# Shaping a nanobody against a plasmid stabilization protein

The starting design is a 126-residue nanobody that sits against a mostly helical face of its target, a plasmid stabilization protein from unclassified Acidobacteriota.

Target sequence: MTFRVELAKGAEADLEELYLWVVERAPRQGAAWFNGLEQAILSLDRHPERCPLAPESVDPERPVRVLHYGRARHVYRILFSIDNAEPVVYVLHVRRGAREALGSPTFRAGRSSET

Starting nanobody: EVQLVESGGGLVQPGGSLRLSCAASGFSIRHFSMSWVRQAPGKGLEWIGRISSSGSTYYNPSLKSLVTISRDNSKNTLYLQMNSLRAEDTATYYCARPLLGSDGDDDSGIKGLIYWGQGTTVTVSS

Predicted complex (target, then binder):
């Protein structure tokens, strides 16, 4: 079964902020890294249930799953839900992993990886 | 690597027609909004139109009667059909792509277009 992959407005904003952040630091490498992120999101069109439930998934009737992208200290979490009836995967947010530095400005987009 | 390569430009007589192609690699065009933009010699960029991931087309109102945007997802190729060409249509024509989920239309339809081809030149002259 192939799912449409759609992005909520929050996820769109997350991607824009992350793109600007990574290309400002490393234009070529950041753009390549970001293209990989886009491909990872689009891979949810097949077998999205392979991804585990996210800690944010508190309502069993509305499961939220997580796909990880990145490596080492810079892992990003793609949070999404599945509607099997459409079928559609609805990407809710793209957030930096749980190892955010305390006391720093909070970013919706985090650090990039080299993958 | 994301790449966009335009082709099909050349010399055409006034009143003629021309179809431009944009071959994409490194991503699948079916998932993105894709745009055509042109730049006449000595002028700024002018947005021509776009085709969304769903296949809906949107055009610059001043060019709507001249142009048709289409795509062939199986060939990963975007097309611009131009008809009834005039001397003022002489320009370099570019295809471009925004970020995933974006249409690339903040103000003029050009802001937010991230990846651009090298362009193909169309000259309308007798």
């Amino acid at each position: 079964m192939t799912f449409r992959v759609e992005l909520a407005k929050g996820a769109e904003a997350d991607l824009e902020e992350l793109y600007l952040w990574v290309v400002e630091r490393a234009p070529r490498q950041g753009a390549a890294w970001f293209n990989g992120l886009e491909q990872a999101i689009l891979s949810l069109d097949r077998h999205p249930e392979r991804c585990p439930l996210a800690p944010e998934s508190v309502d069993p009737e509305r499961p939220v799953r997580v796909l990880h992208y990145g490596r080492a200290r810079h892992v990003y979490r793609i949070l999404f839900s599945i509607d099997n009836a459409e079928p559609v995967v609805y990407v809710l947010h793209v957030r930096r992993g749980a190892r955010e530095a305390l006391g720093s400005p909070t970013f919706r987009a985090g650090r990039s990886s080299e993958t | 690597e994301v790449q966009l390569v335009e082709s099909g430009g050349g010399l055409v007589q006034p009143g003629g027609s021309l179809r431009l192609s944009c071959a994409a690699s490194g991503f699948s065009i079916r998932h993105f909004s894709m745009s055509w933009v042109r730049q006449a010699p000595g002028k700024g960029l002018e947005w021509i139109g776009r085709i969304s991931s769903s296949g809906s087309t949107y055009y610059n109102p001043s060019l709507k009667s001249l142009v048709t945007i289409s795509r062939d997802n199986s060939k990963n190729t975007l097309y611009l059909q131009m008809n009834s060409l005039r001397a003022e249509d002489t320009a370099t024509y570019y295809c471009a792509r925004p970020l995933l989920g974006s249409d690339g239309d903040d103000d003029s339809g050009i802001k937010g277009l991230i990846y651009w081809g090298q362009g193909t030149t169309v000259t309308v002259s007798s």

Numbering runs sequentially along each chain, with no antibody scheme. In the binder's CDR3 loop, Leu100 nestles among the target's Leu7, Glu38, Ile41 and Leu42, and its backbone hydrogen-bonds to Glu38. In the same loop, Leu99 lies against target Glu16, Tyr19 and Phe34, Ile114 meets target Tyr19, and Arg97 forms a salt bridge with target Glu38.

From CDR1, His31 and Phe32 cover target Leu42, with Phe32 also reaching Glu38, while Gly26 makes a backbone hydrogen bond to target Gln39. The framework's Val2 rests on target Asn35.

Every structure here, like every gain, loss or tie, is computed rather than measured.

## 1. H31F and L100Y

Which way do H31F and L100Y shift affinity? Sharply downward, the prediction says. Both original residues touch target Leu42, but the mutant cannot be placed reliably. Tyrosine may be too bulky for the leucine's niche, though the two substitutions cannot be judged separately.

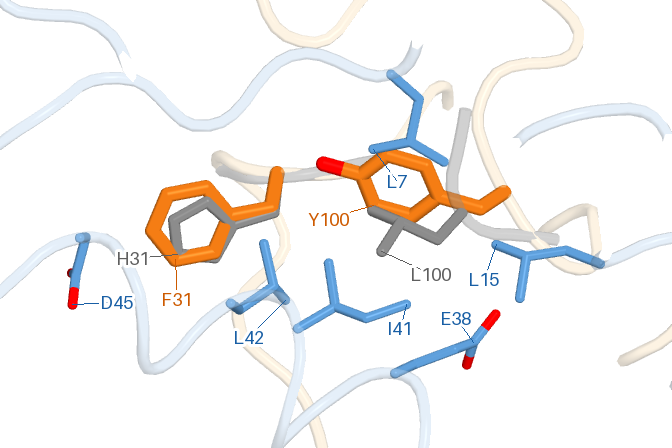
H31F and L100Y laid onto the earlier pose near target Leu7, Glu38, Ile41 and Leu42, with old side chains gray, new ones orange and target residues blue. Throughout, dashed lines are the polar contacts of just the one model drawn; the text follows the consensus of the predictions, so the two can differ.

## 2. Y115V

How should Y115V rank against the running best, still the starting design? Below it in predicted binding. CDR3's Tyr115 only grazes target Ala31, but valine makes no lasting contact, and binder Phe32 loses target Leu42. The large ring may help seat the nanobody.

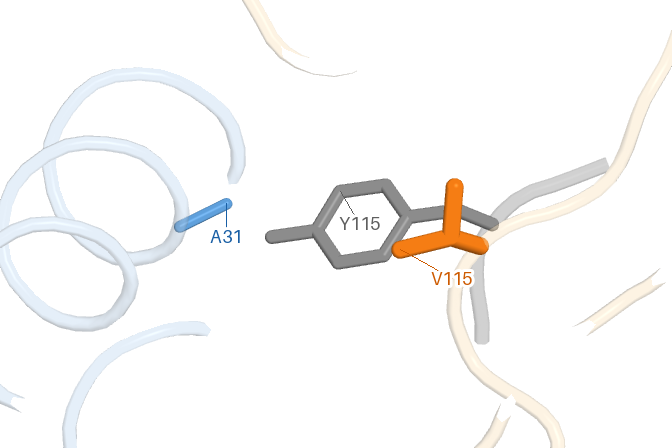
Y115V beside target Ala31.

## 3. F32Y and L100R

Which binds more tightly, the mutant with F32Y and L100R or the running best? The running best, by a wide computed margin. The original residues both meet target Glu38 and Leu42, whereas the mutant finds no convincing fit. Burying arginine's charge among hydrophobic side chains is a plausible cost, although the new hydroxyl at binder position 32 could contribute.

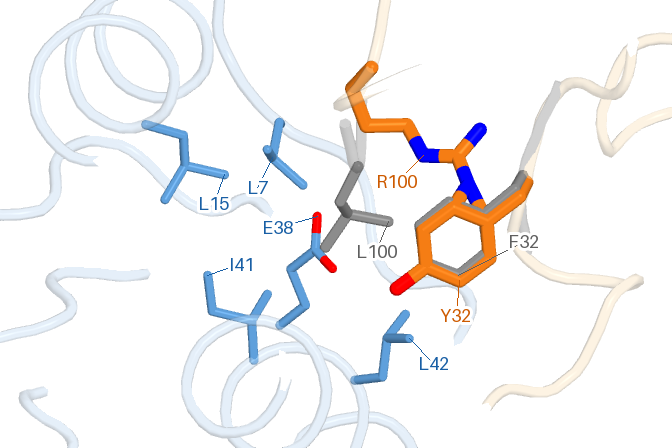
F32Y and L100R overlaid on the earlier pose, with target Leu7, Glu38, Ile41 and Leu42.

## 4. S28T and I114V

In which direction do S28T and I114V move affinity? Upward, as modelled, and both are carried forward. CDR1 position 28 makes no stable target contact either way, and valine keeps isoleucine's contact with target Tyr19.

The gain appears next door, where binder Tyr115 now settles against target Tyr19 and Ala31 and hydrogen-bonds to the Ala31 backbone. A smaller neighbor may give it room, but S28T could share the credit.

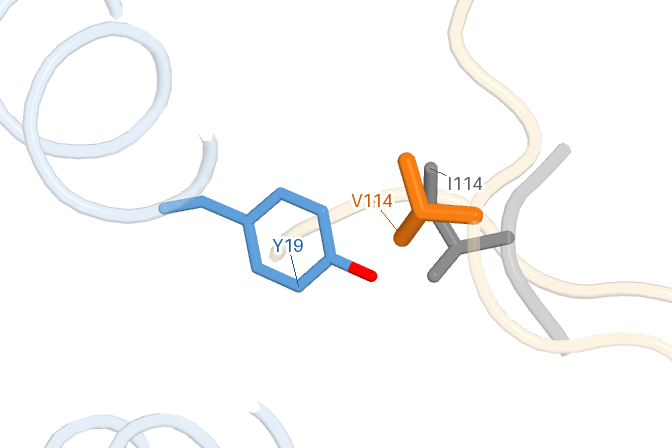
I114V beside target Tyr19.

## 5. L99M

Where does L99M rank against the running best? Far below it in predicted binding. Methionine touches target Glu16, Tyr19 and Phe34 just as leucine does, but binder Tyr115 loses target Tyr19. Perhaps the longer, more flexible chain disturbs the packing around that ring.

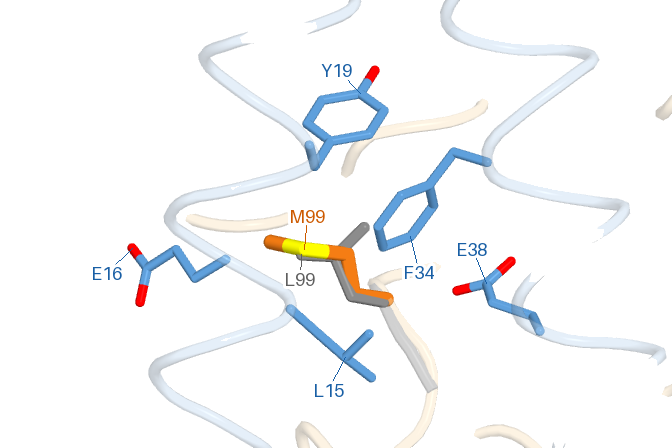
L99M among target Glu16, Tyr19 and Phe34.

## 6. L100P

Is L100P or the running best the tighter binder? The running best is predicted to be much tighter. The mutant has no dependable placement to compare with leucine's hydrophobic contacts and hydrogen bond to target Glu38. Proline is shorter, constrains the loop and lacks a backbone NH, so it could undermine both.

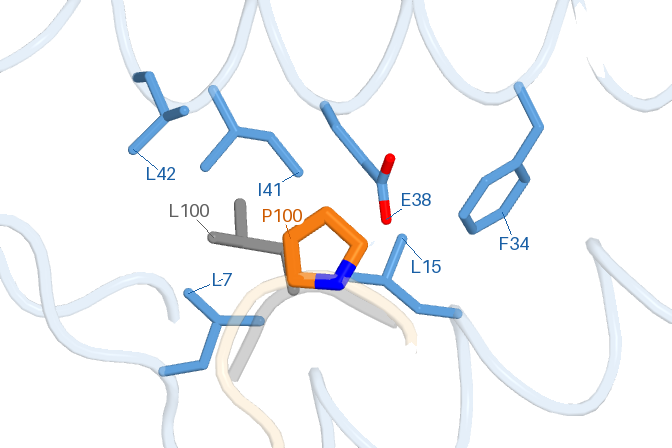
L100P superimposed on the earlier pose, near target Leu7, Glu38, Ile41 and Leu42.

## 7. G26Y and R97D

What do G26Y and R97D do to affinity? Computed affinity drops steeply. In the running best, the backbone of binder Gly26 bonds to target Asn35, and binder Arg97 pairs with target Glu38. The mutant's position is uncertain. Aspartate would turn that charge attraction into repulsion, a likely problem, though this pair alone cannot assign blame.

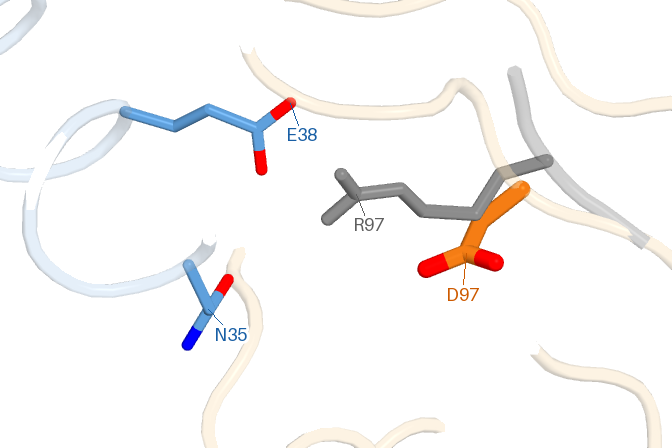
R97D laid onto the earlier pose beside target Asn35 and Glu38.

## 8. L100I

Does L100I belong above, below or level with the running best? Below it, on predicted binding. Isoleucine retains the contacts with target Leu7, Glu38, Ile41 and Leu42, plus the backbone hydrogen bond. The contacts do not explain the loss, though branching nearer the backbone may fit less comfortably.

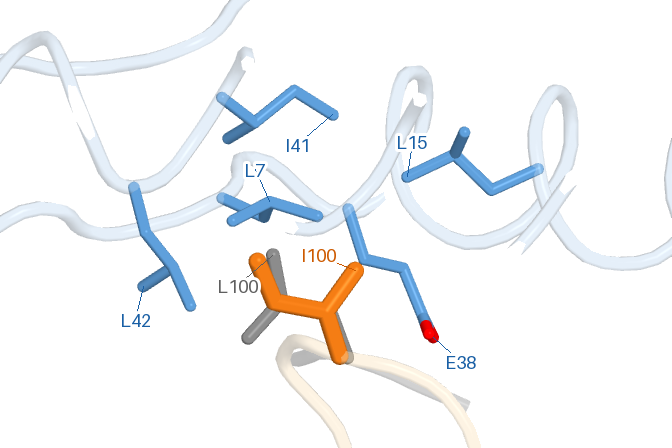
L100I among target Leu7, Glu38, Ile41 and Leu42.

## 9. Y58N and V114I

Which holds the target more tightly, the mutant with Y58N and V114I or the running best? The prediction strongly favors the running best. CDR2 position 58 has no persistent target contact before or after. The restored isoleucine still meets target Tyr19, but binder Tyr115 loses its packing against target Tyr19 and Ala31. This again suggests that isoleucine hinders its neighbor, without excluding an indirect cost from Y58N.

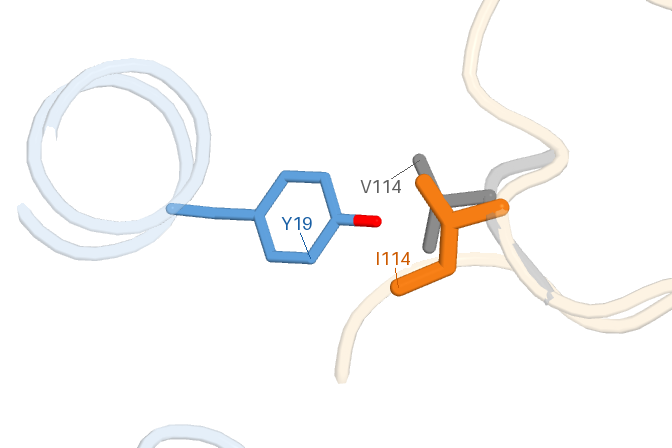
V114I next to target Tyr19.

## 10. S102R

Which way does S102R push affinity? Predicted affinity rises, and the substitution joins the running best. Serine at this CDR3 position has no regular partner, while arginine forms a salt bridge with target Glu12. Its length and positive charge appear to extend the interface to this acidic spot.

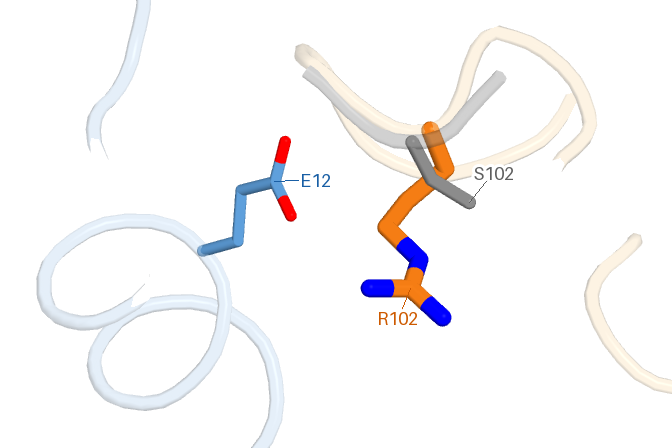
S102R with target Glu12.

## 11. L99Y and Y115F

How does the mutant with L99Y and Y115F rank? Far below the running best in modelled binding. Tyrosine at 99 keeps leucine's partners, target Glu16, Tyr19 and Phe34. Phenylalanine at 115 still touches target Ala31 but loses the hydrogen bond and the contact with target Tyr19, while binder Phe32 loses target Glu38. Extra bulk, the missing hydroxyl or both could be responsible.

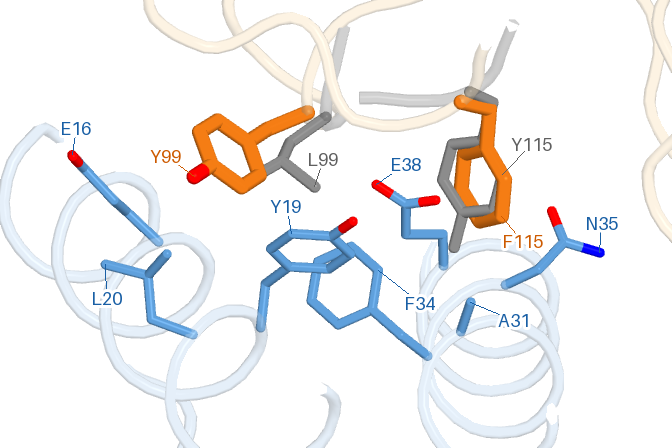
L99Y and Y115F near target Glu16, Tyr19, Ala31 and Phe34.

## 12. G101E

Between G101E and the running best, which binds more tightly? The running best is expected to. CDR3's Gly101 only brushes target Leu7 and Glu12, and glutamate puts a negative charge beside the latter. Binder Arg102 loses its salt bridge and lies against target Leu7 and Ala8, near the positive Lys9. Binder Tyr115 also loses target Tyr19. Charge repulsion seems to unsettle the loop.

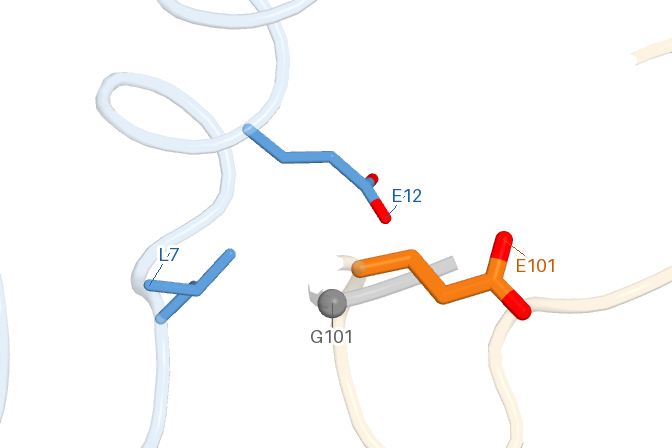
G101E beside target Leu7 and Glu12.

## 13. G26Y

Does G26Y alone move affinity up or down? Neither: predicted affinity is about the same, so glycine stays. The hydrogen bond to target Asn35 uses the binder's backbone and survives the new side chain. This tolerance points to R97D as the likelier cause of the loss in mutant 7.

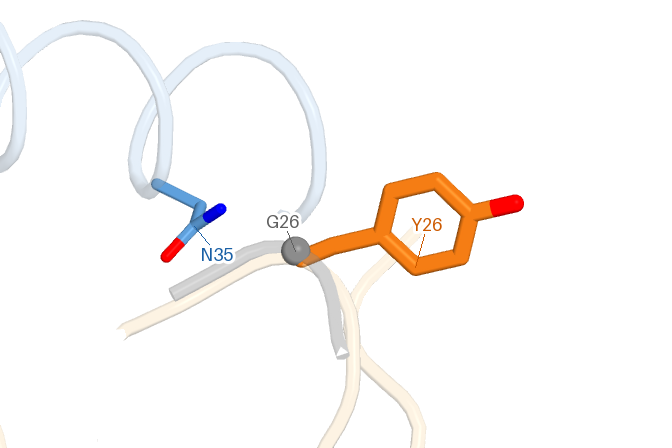
G26Y next to target Asn35.

## 14. V114Y

Where should V114Y stand relative to the running best? Above it in computed binding, so it becomes the new running best. Valine touches only target Tyr19, whereas tyrosine spans target Glu16, Tyr19 and Leu20 and hydrogen-bonds to Glu16. Binder Arg102 also gains packing against target Glu12. A ring with a polar tip seems to suit this partly acidic, partly hydrophobic patch, so any trouble with isoleucine is probably shape rather than size.

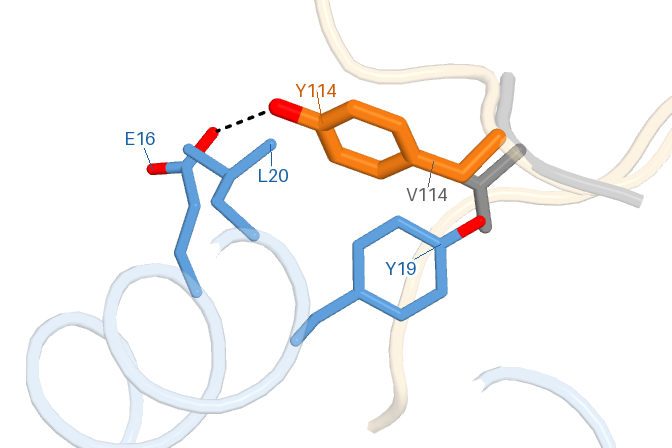
V114Y alongside target Glu16, Tyr19 and Leu20.

## 15. Y115I

Which is the tighter binder, Y115I or the running best? The running best, according to the prediction. Isoleucine keeps target Tyr19 but gives up both the packing and the hydrogen bond at target Ala31. Binder Arg97 also loses a hydrogen bond to target Asn35, and binder Arg102 its packing against target Glu12. Hydrophobic bulk alone appears insufficient.

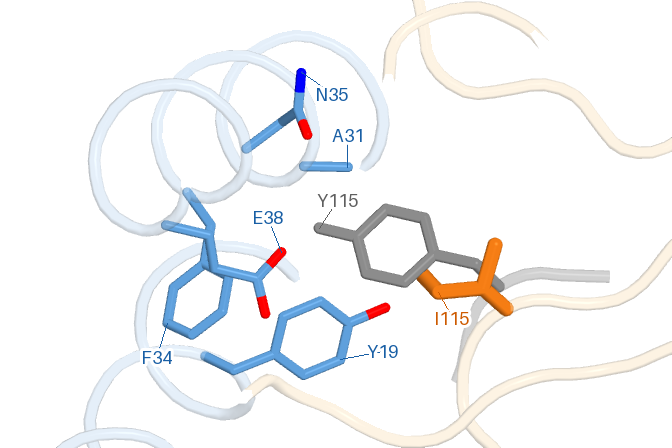
Y115I near target Tyr19, Ala31 and Asn35.

## 16. Y114R

How does Y114R shift affinity? It is predicted to stay roughly level, and tyrosine is retained. Arginine loses target Leu20 but forms a salt bridge with target Glu16 and stays against target Tyr19, adding a backbone hydrogen bond there. The gains and losses plausibly cancel.

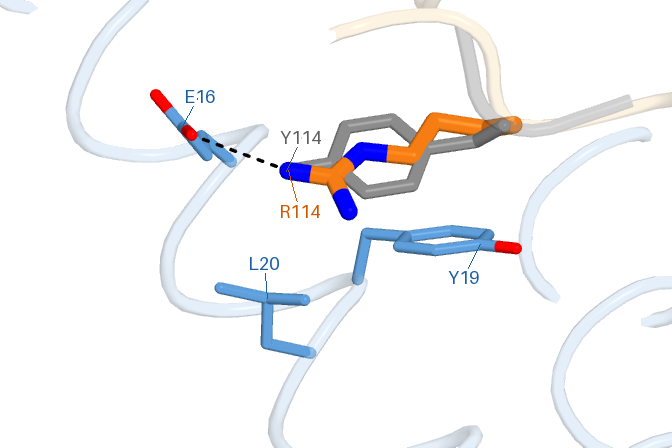
Y114R with target Glu16, Tyr19 and Leu20.

## 17. Y115L

How should Y115L rank against the running best? Far below it in predicted binding. Where tyrosine links target Tyr19 and Ala31, leucine holds neither. Binder Phe32 also loses target Leu42, and binder Arg97 its hydrogen bond to target Asn35, suggesting that the tyrosine steadies the wider interface.

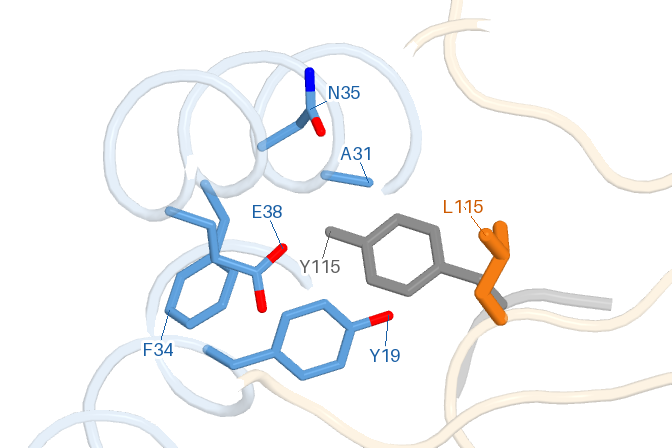
Y115L near target Tyr19, Ala31 and Asn35.

## What this target wants

The overall best is mutant 14, which differs from the start by S28T, S102R and I114Y. Its predicted binding is far better, and its interface is modelled with confidence.

Final nanobody: EVQLVESGGGLVQPGGSLRLSCAASGFTIRHFSMSWVRQAPGKGLEWIGRISSSGSTYYNPSLKSLVTISRDNSKNTLYLQMNSLRAEDTATYYCARPLLGRDGDDDSGIKGLYYWGQGTTVTVSS

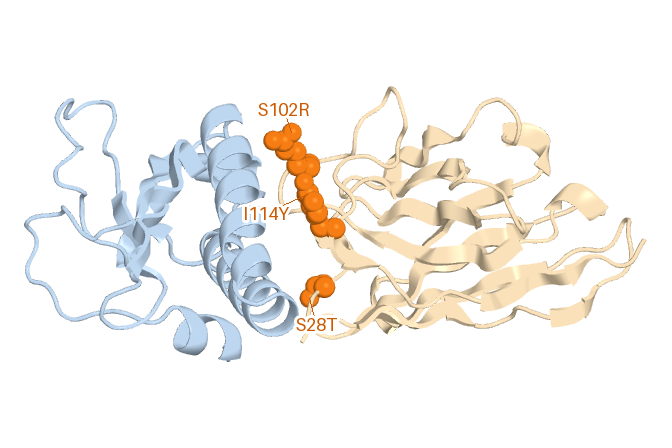
The final complex, with the target pale blue, the binder pale orange and the side chains changed by S28T, S102R and I114Y as orange spheres.

The predictions favor a binder with leucines at 99 and 100, the first against target Tyr19 and Phe34, the second among target Leu7, Ile41 and Leu42. Even L99M and L100I lose ground. Binder His31 and Phe32 flank this core, though neither is tested alone. At binder position 115, tyrosine beats valine, isoleucine and leucine, probably because it both packs against target Tyr19 and bonds to the target backbone at Ala31.

Around that core, the predictions favor long side chains that complement the target's glutamates: binder Arg97 for Glu38, binder Arg102 for Glu12 and, in the final design, Glu16, and tyrosine or arginine at binder position 114 for Glu16. They argue against acidic residues facing those glutamates, aliphatic replacements at 115, and proline at 100. Bulky or charged residues at 100 also look risky, although that evidence comes only from paired substitutions.